# Tuning a nanobody against cystatin-A

The surface this nanobody covers on cystatin-A, a protease inhibitor from the fish genus Lates, is made of the end of a helix, a nearby strand and the adjoining loops.

Target sequence: MSGFSPEKLADENVQRICDQAKAEVEKTTSKTYEEFTAVKYKEQSGAGQTFIIKVRVDNWIHLSVYKNPSGKIMLNGVQQDKNKPDSIEPF

Starting nanobody: QVKLEESGGGSVQTGGSLRLTCAASGRTSSIGDVGWFRQAPGKEREFVSGIVWPSGITGYADSVKGRFTISRDNAKNTVDLQMNSLKPEDTAIYYCAAAKYIRLRYIEADFDYWGQGTQVTVSS

Folding the sequences together gives this model.
């Protein structure tokens, strides 16, 4: 369908991607996050990689992050006010 | 749910100004992007201007840059579109739209809530 993987448990690499995106997420949402922990994700490979990441903050957010072939991280969007059981949907 | 109501439309001569207001009510804390779209007679609806509700980051279609200014008022839960130097090609129904999520792009399919539209007519 979308070409995205099944949901996977986040690992050190995905947490690193989240950490690189954190400042832009905070700017975009006008929030400062004390906790910013990747828990699960889906990924799609193409020219670069797109990650849809479930992140624990005060509650839950989902991030859409693109990593280009040179390794640069770009934030595509943020879904705020998610719940723990919400499935990860590409966006 | 979020309800959007536009106001401020009307008729003006070329070179004039109008200010449109979009009032949001309901669960406004969950709004991500807010955008203005317009539809001229016989044309498809097109993006005009947008603003990220939590941060105030703005975007504009090339055709309106330098002439239109989008802003938000947190106290009133409104988004305004100040339209200056109006031209006949700006004649359209203007719609306010809101998305549940921040998408950092302004395509019609991403918007979940729409107002009824307000007519803007610019005479030569």
């Amino acid at each position: 369908m979308s070409g995205f993987s099944p949901e996977k448990l986040a690992d050190e690499n995905v947490q690193r991607i989240c950490d690189q995106a954190k400042a832009e997420v905070e700017k975009t949402t006008s929030k400062t996050y004390e906790e910013f922990t990747a828990v699960k994700y889906k990924e799609q490979s193409g020219a670069g990689q797109t990650f849809i990441i479930k992140v624990r903050v005060d509650n839950w957010i989902h991030l859409s992050v693109y990593k280009n072939p040179s390794g640069k991280i770009m934030l595509n969007g943020v879904q705020q006010d998610k719940n723990k059981p919400d499935s990860i949907e590409p966006f | 749910q979020v309800k959007l109501e536009e106001s401020g439309g009307g008729s003006v001569q070329t070179g004039g100004s109008l200010r449109l207001t979009c009032a949001a009510s309901g669960r406004t804390s969950s709004i991500g992007d807010v955008g203005w779209f317009r539809q001229a007679p016989g044309k498809e609806r097109e993006f005009v201007s947008g603003i990220v509700w939590p941060s105030g980051i703005t975007g504009y279609a090339d055709s309106v840059k330098g002439r239109f200014t989008i802003s938000r008022d947190n106290a009133k839960n409104t988004v305004d579109l100040q339209m200056n130097s109006l031209k006949p090609e700006d004649t359209a129904i203007y719609y306010c739209a809101a998305a549940k999520y921040i998408r950092l792009r302004y395509i019609e399919a991403d918007f979940d809530y729409w107002g009824q539209g307000t007519q803007v007519t610019v005479s030569s």

Residues are numbered sequentially along each chain, with no antibody scheme. Every structure and outcome here is computed, and none is measured.

At the start, the binder's CDR2 loop rests on the helix end: Pro54 lies against target Thr29 and hydrogen-bonds through its backbone to target Ser30, while Ser55 meets target Thr28. In CDR3, Tyr101, Ile102, Arg103 and Leu104 touch the target's Gln79, Thr28, Phe91 and Leu75, respectively. Each mutant is compared with the template, the best design so far.

## Val52 to Ser

Is this mutant predicted to be the better binder? No, it is predicted to be worse. Val52 in CDR2 only grazes target Thr28, yet with serine the model finds no convincing complex. The valine may support the loop in a way that a small polar side chain cannot.

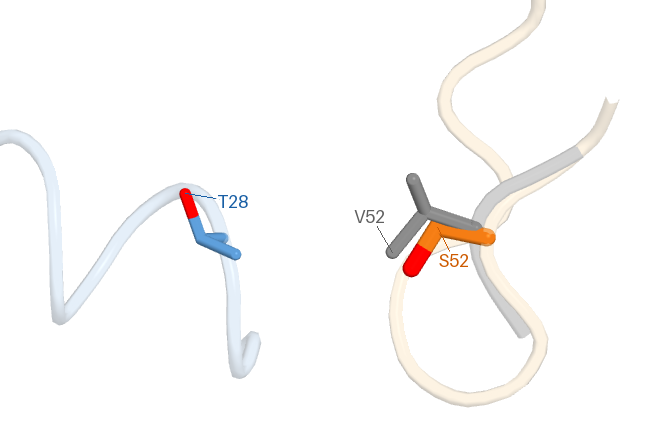
Val52 to Ser beside target Thr28, with the old side chain gray, the new one orange and target residues blue. The close-ups each come from a single predicted structure, whose polar contacts are dashed; the text goes by what most predictions agree on, which may be fewer bonds.

## Tyr101 to Val

Is this replacement bad news for binding? No, predicted binding rises. The tyrosine leans on target Gln79, while valine also reaches target Gly77 and Phe91, perhaps because its compact shape sits close to the strand.

Elsewhere, binder Arg27 gains a salt bridge and a hydrogen bond with target Asp81, and binder Ser29 bonds to the same residue. Binder Pro54 loses its bond to target Ser30. This mutant becomes the template.

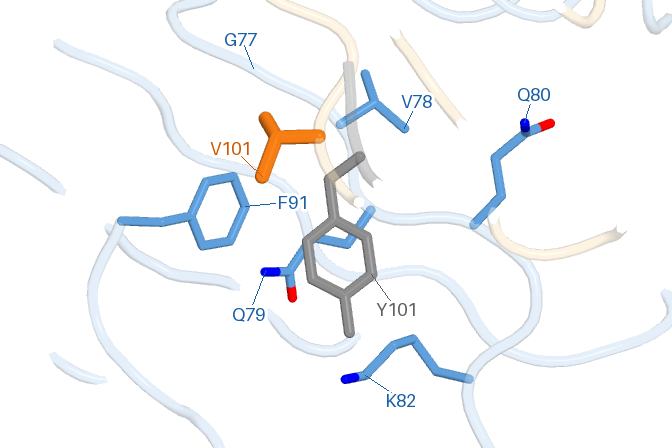
Tyr101 to Val, with target Gly77, Gln79 and Phe91.

## Arg103 to Tyr

Does this replacement favor or disfavor binding? It disfavors it, by prediction. Both side chains rest on target Phe91, so the ring brings no new partner, and binder Ser55 stops packing against target Thr28. That loss in another loop suggests a small shift in how the nanobody sits.

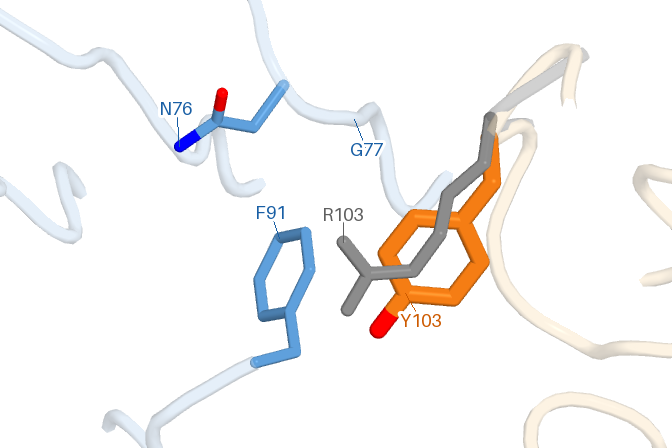
Arg103 to Tyr, with target Asn76, Gly77 and Phe91.

## Ile57 to Val

Does valine here make a better predicted binder? No, a far worse one. Ile57 in CDR2 just brushes target Lys27, but removing a single carbon leaves no reliable docking. So light a contact does not explain so large an effect.

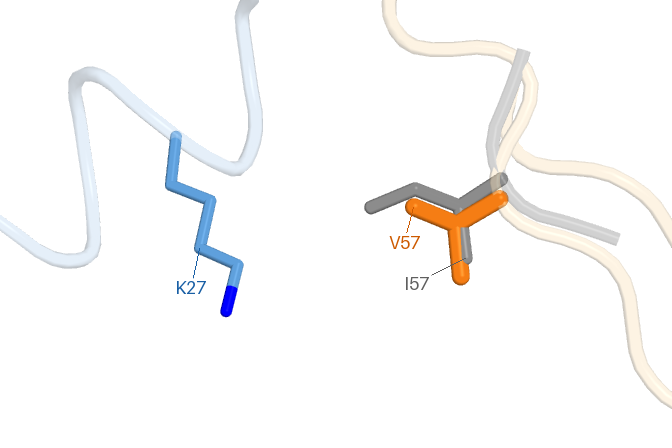
Ile57 to Val beside target Lys27.

## Ile102 to Val

Is this trim bad news for binding? Yes, predicted binding suffers badly. Ile102 bridges helix and strand, packing against target Thr28, Thr29 and Val78 while its backbone hydrogen-bonds to that of Val78. The mutant has no dependable placement, probably because valine leaves this space underfilled.

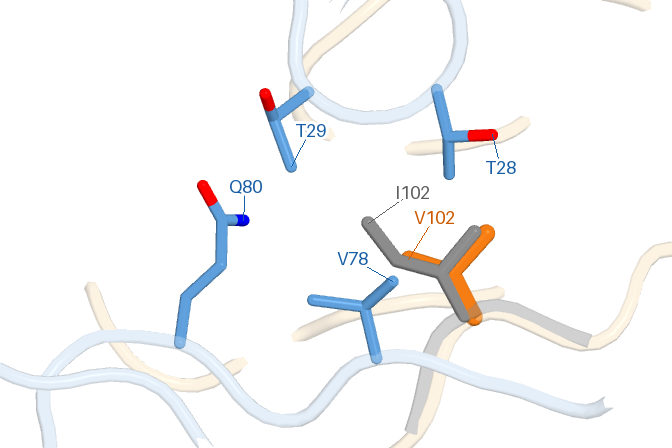
Ile102 to Val among target Thr28, Thr29 and Val78.

## Arg27 to Pro, Ser55 to Thr and Val101 to Leu

Do these replacements favor or disfavor binding? They strongly disfavor it in the prediction, and no clear complex emerges. Proline cannot reproduce the arginine's salt bridge to target Asp81, threonine adds bulk against target Thr28, and leucine reshapes the contact with target Gly77, Gln79 and Phe91. This mutant alone cannot apportion the blame.

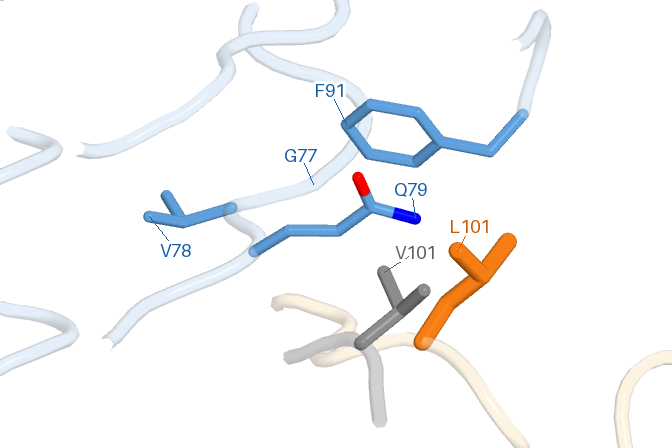
Val101 to Leu, with target Gly77, Gln79 and Phe91.

## Ile31 to Tyr

Is the tyrosine mutant predicted to bind better? No, worse. Either side chain at this CDR1 position only skims target Gln80, but binder Arg27 and Ser29 now lose their hold on target Asp81. The ring may displace the loop without adding a useful contact.

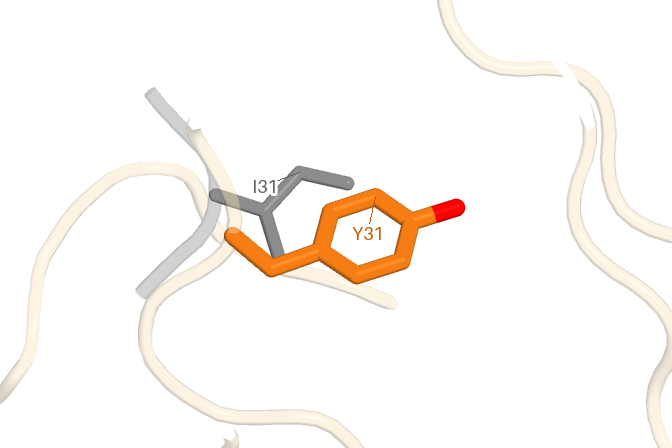
Ile31 to Tyr, with no target residue near enough to draw.

## Ser29 to Ala, Ser30 to Lys and Ser55 to Leu

Is replacing these binder serines bad news? Yes, predicted binding falls steeply, and the placement becomes uncertain. Gone are the hydroxyl of Ser29, which bonded to target Asp81, and that of Ser55, which bonded to the backbone of target Thr28. Lysine adds charge near target Gln80 and Asp81. Their separate effects are unknown.

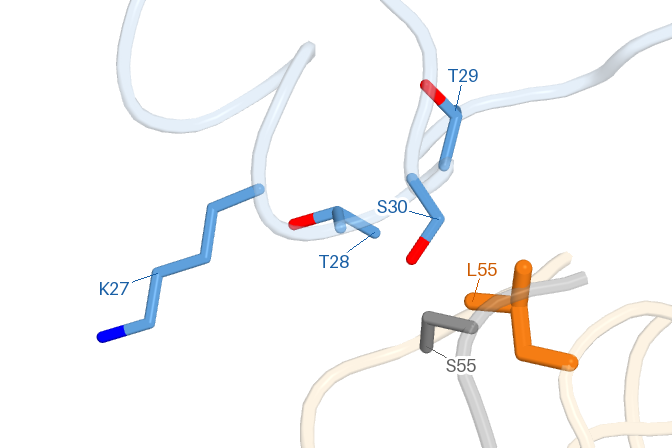
Ser55 to Leu, with target Lys27, Thr28, Thr29 and Ser30.

## Ser30 to Asn

Does asparagine favor or disfavor binding? Neither, as modelled, and the template stays. Like the binder's serine, it makes only glancing contact with target Gln80 and Asp81, as one might expect of a modest polar swap at the rim.

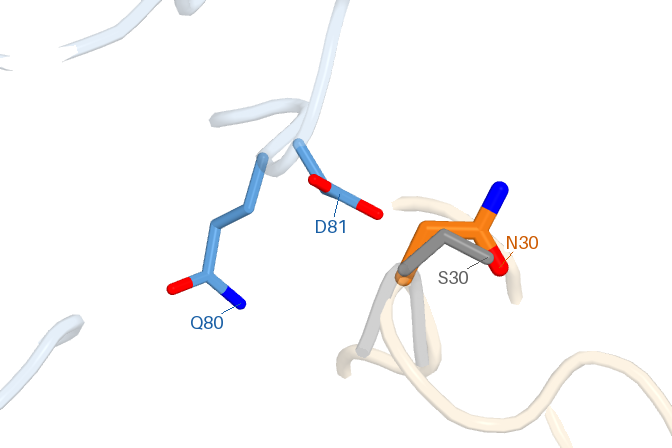
Ser30 to Asn beside target Gln80 and Asp81.

## Arg103 to Lys

Is the lysine mutant predicted to be the better binder? No, it is comparable, and is not kept. Lysine preserves the positive charge and lies on target Phe91 as arginine does, though binder Val101 slips off target Gly77. Arginine's particular head group seems dispensable.

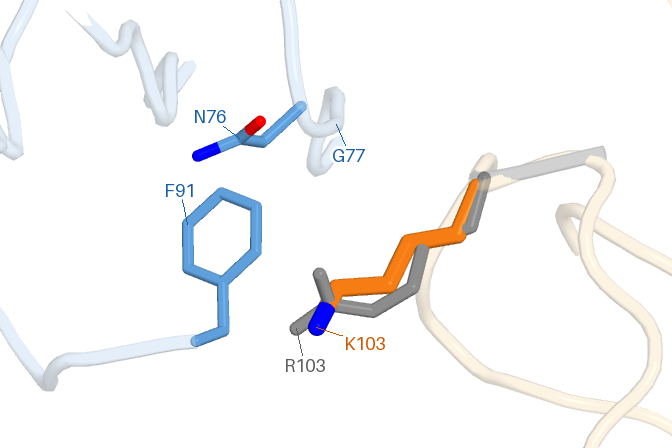
Arg103 to Lys, with target Asn76, Gly77 and Phe91.

## Arg27 to Lys, Pro54 to Thr and Val101 to Asn

Is this combination bad news for binding? Yes, the prediction is far worse, with no trustworthy complex. Lysine keeps the charge facing target Asp81 but alters the bonding geometry. Threonine and asparagine put polar groups where the binder packed against target Thr29 and the Gly77, Gln79 and Phe91 patch. Any of them could contribute.

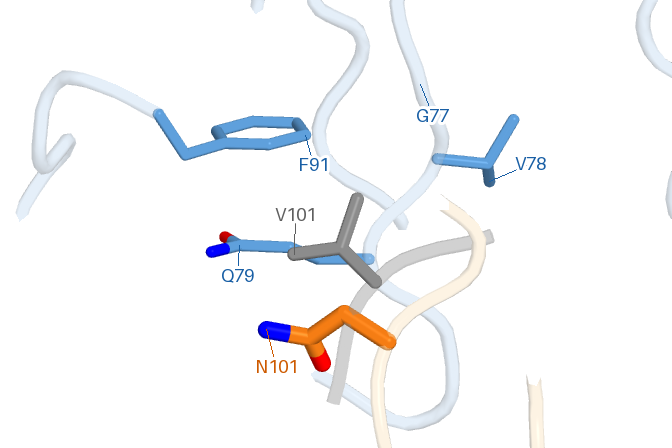
Val101 to Asn, with target Gly77, Gln79 and Phe91.

## Val101 to Leu

On its own, does leucine favor or disfavor binding? It is predicted to disfavor it heavily. Valine's fit against target Gly77, Gln79 and Phe91 gives way to an unresolved docking, so this replacement could by itself account for the earlier result with Arg27 to Pro and Ser55 to Thr. Since the larger tyrosine does dock, shape is a likelier cause than size.

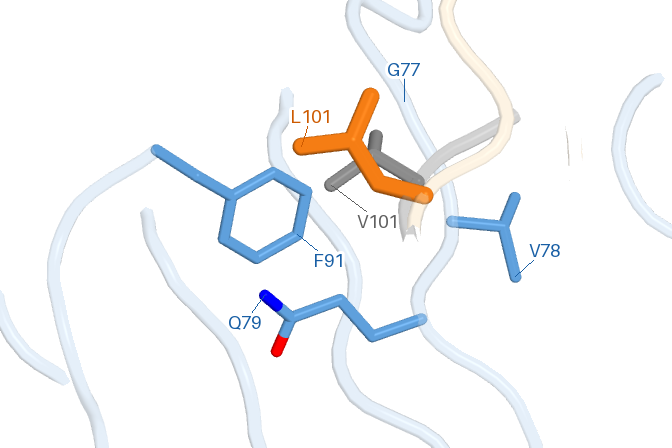
Val101 to Leu, with target Gly77, Val78, Gln79 and Phe91.

## Arg27 to Thr, Ser29 to Glu and Ser30 to Ala

Is this CDR1 mutant predicted to bind better? No, far worse, and the model cannot place it securely. The binder loses the positive charge paired with target Asp81 and gains a negative one where Ser29 bonded to it, while alanine removes a peripheral hydroxyl. Repulsion is plausible, but no replacement is tested separately.

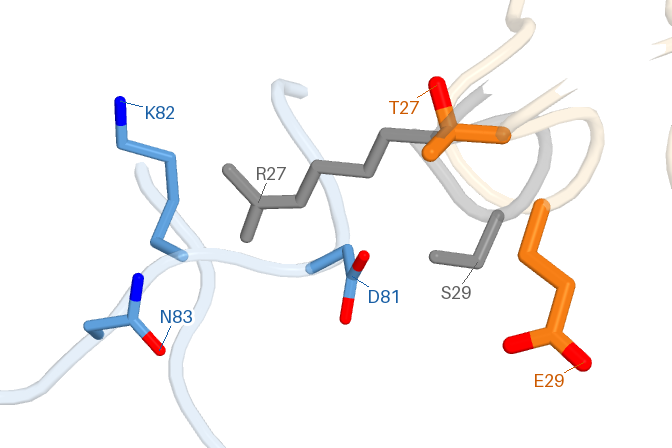
Arg27 to Thr and Ser29 to Glu, with target Asp81, Lys82 and Asn83.

## Ile102 to Arg

Is arginine here bad news for binding? Yes, predicted binding drops sharply, and no credible complex remains. A long, charged side chain probably cannot settle among target Thr28, Thr29 and Val78. Together with the valine result, this suggests a site that is particular about both size and chemistry.

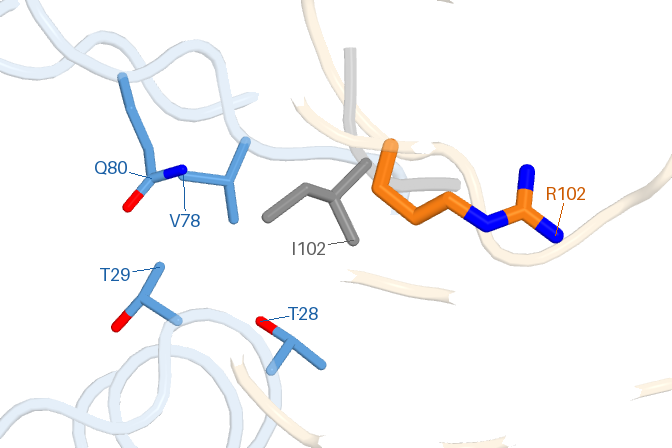
Ile102 to Arg laid onto the template's pose, with target Thr28, Thr29 and Val78.

## Pro54 to Ile, Val101 to Tyr and Arg103 to Tyr

Do these replacements favor or disfavor binding? They strongly favor it in the prediction, and this mutant becomes the template.

Ile54 rests on target Thr29, as proline did. The restored Tyr101 leaves target Gly77 and Phe91, stays on Gln79, and both packs against and hydrogen-bonds to Lys82. Tyr103 keeps target Phe91 and adds a hydrogen bond to Gln79. Binder Ile57 and Leu104 now press on target Thr28, and Leu104 also meets Leu75. The CDR1 bonds to target Asp81 disappear, so this arrangement can do without them.

Tyr103 was unfavorable alone, which suggests that its value depends on its neighbors. No single replacement can claim the gain.

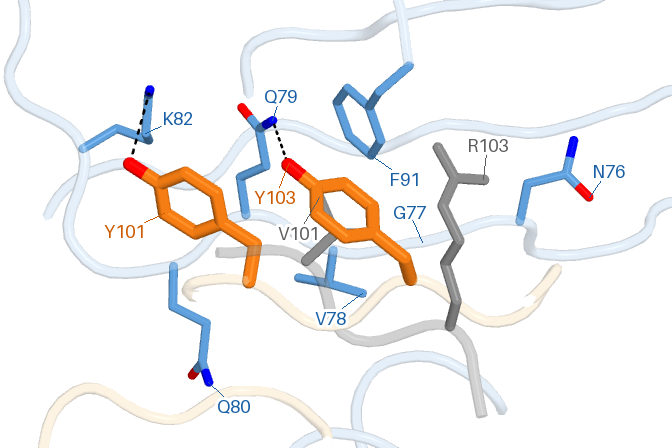
Val101 to Tyr and Arg103 to Tyr, with target Gln79, Lys82 and Phe91.

## Tyr101 to Gln

Is the glutamine mutant predicted to be the better binder? No, about equal, so tyrosine stays. Glutamine keeps target Gln79 and trades Lys82 for a hydrogen bond to the backbone of Gln80. Binder Tyr103 and Leu104 gain packing on target Gln79 and Gly77, respectively, while Ile102 loses it on Val78 and Leu104 on Thr28. The exchanges appear to cancel.

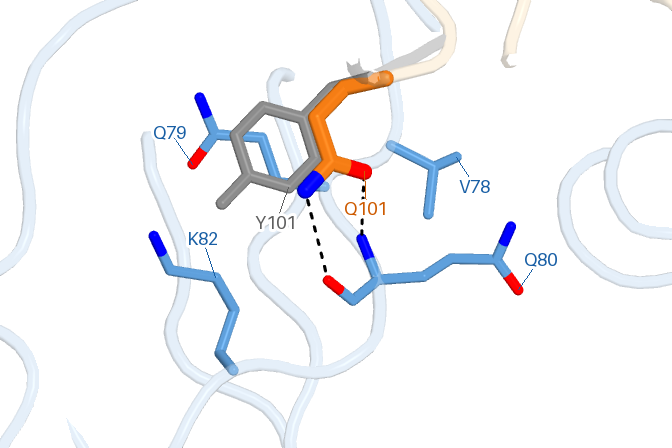
Tyr101 to Gln, with target Gln79, Gln80 and Lys82.

## Ser55 to Ile

Is this replacement bad news for binding? Yes, the predicted loss is large, with no settled docking. Serine fits against target Thr28 and hydrogen-bonds to its backbone, whereas isoleucine is bulkier and has no hydroxyl. The earlier combination containing threonine, which retains a hydroxyl, also fares poorly, so room may matter too, though other replacements cloud that comparison.

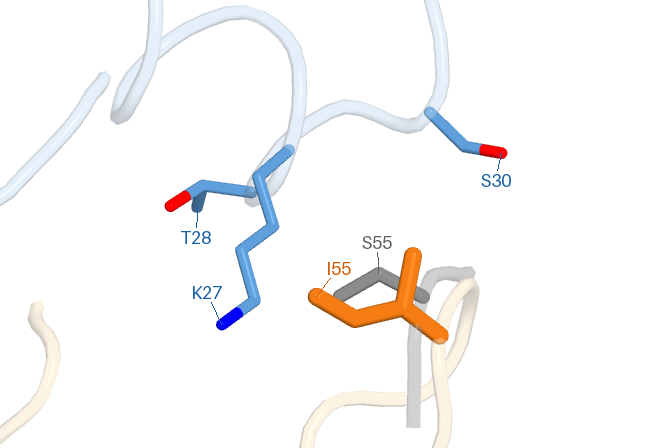
Ser55 to Ile, with target Lys27, Thr28 and Ser30.

## Asp33 to Thr

Does threonine favor or disfavor binding? It favors predicted binding, and this mutant becomes the template. Neither residue at this CDR1 position touches the target consistently, but binder Ile102 regains its packing against target Thr29. The effect is presumably indirect, perhaps because removing the charge lets CDR3 settle differently.

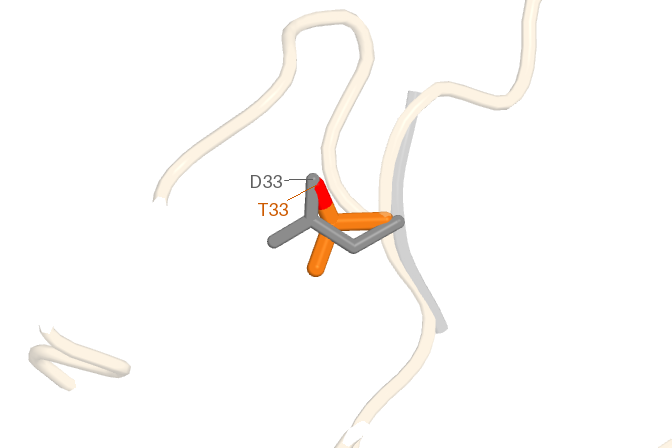
Asp33 to Thr, with no target residue close enough to draw.

## Arg105 to Tyr

Is this mutant predicted to bind better? No, far worse. Arginine in CDR3 lies against target Asn76, and tyrosine keeps that contact while adding a hydrogen bond to it. The contacts do not explain the drop, and they show that an extra bond need not improve a design.

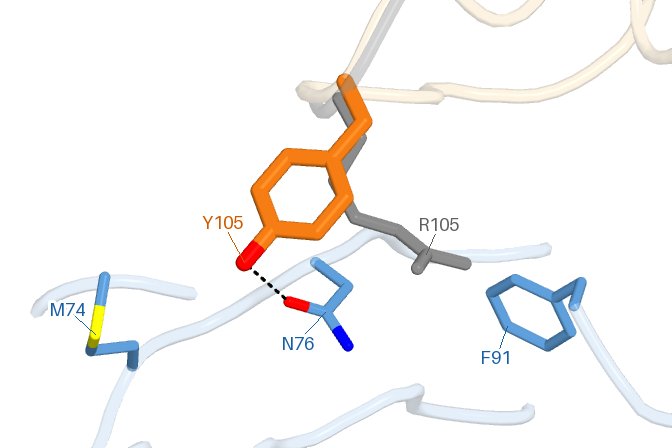
Arg105 to Tyr, with target Met74, Asn76 and Phe91.

## The resulting design

The best design overall carries Asp33 to Thr, Pro54 to Ile and Arg103 to Tyr, with position 101 back at its original tyrosine. It is predicted to bind far better than the starting nanobody, and its interface is modelled with confidence.

Final sequence: QVKLEESGGGSVQTGGSLRLTCAASGRTSSIGTVGWFRQAPGKEREFVSGIVWISGITGYADSVKGRFTISRDNAKNTVDLQMNSLKPEDTAIYYCAAAKYIYLRYIEADFDYWGQGTQVTVSS

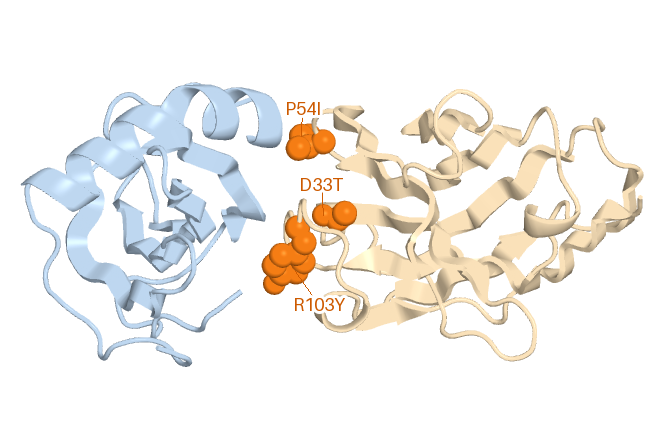
The whole final complex, with the target pale blue, the binder pale orange and side chains that differ from the start as orange spheres.

## What this target wants

The predictions favor a binder that grips helix and strand together. At the center, Ile102 fills the space among target Thr28, Thr29 and Val78, and the backbones of Ile102 and Leu104 pair with target Val78 and Asn76. Leu104 also supplies nonpolar packing against target Thr28, Leu75 and Asn76.

On the helix, they favor a small Ser55 bonded to the backbone of target Thr28, flanked by hydrophobic Ile54 and Ile57. Along the strand, Tyr103 suits target Phe91 and Gln79 in the company of Ile54 and Tyr101, and glutamine serves about as well at binder position 101. Arginine is preferred to tyrosine at 105, and threonine to aspartate at 33.

The predictions argue against shortening Ile57 or Ile102, and against serine at binder position 52, isoleucine at 55 or arginine at 102. In the Val101 template they also disfavor leucine at 101 and tyrosine at 31. The CDR1 bonds to target Asp81 appear optional, and a replacement that disappoints alone may deserve another try with different neighbors.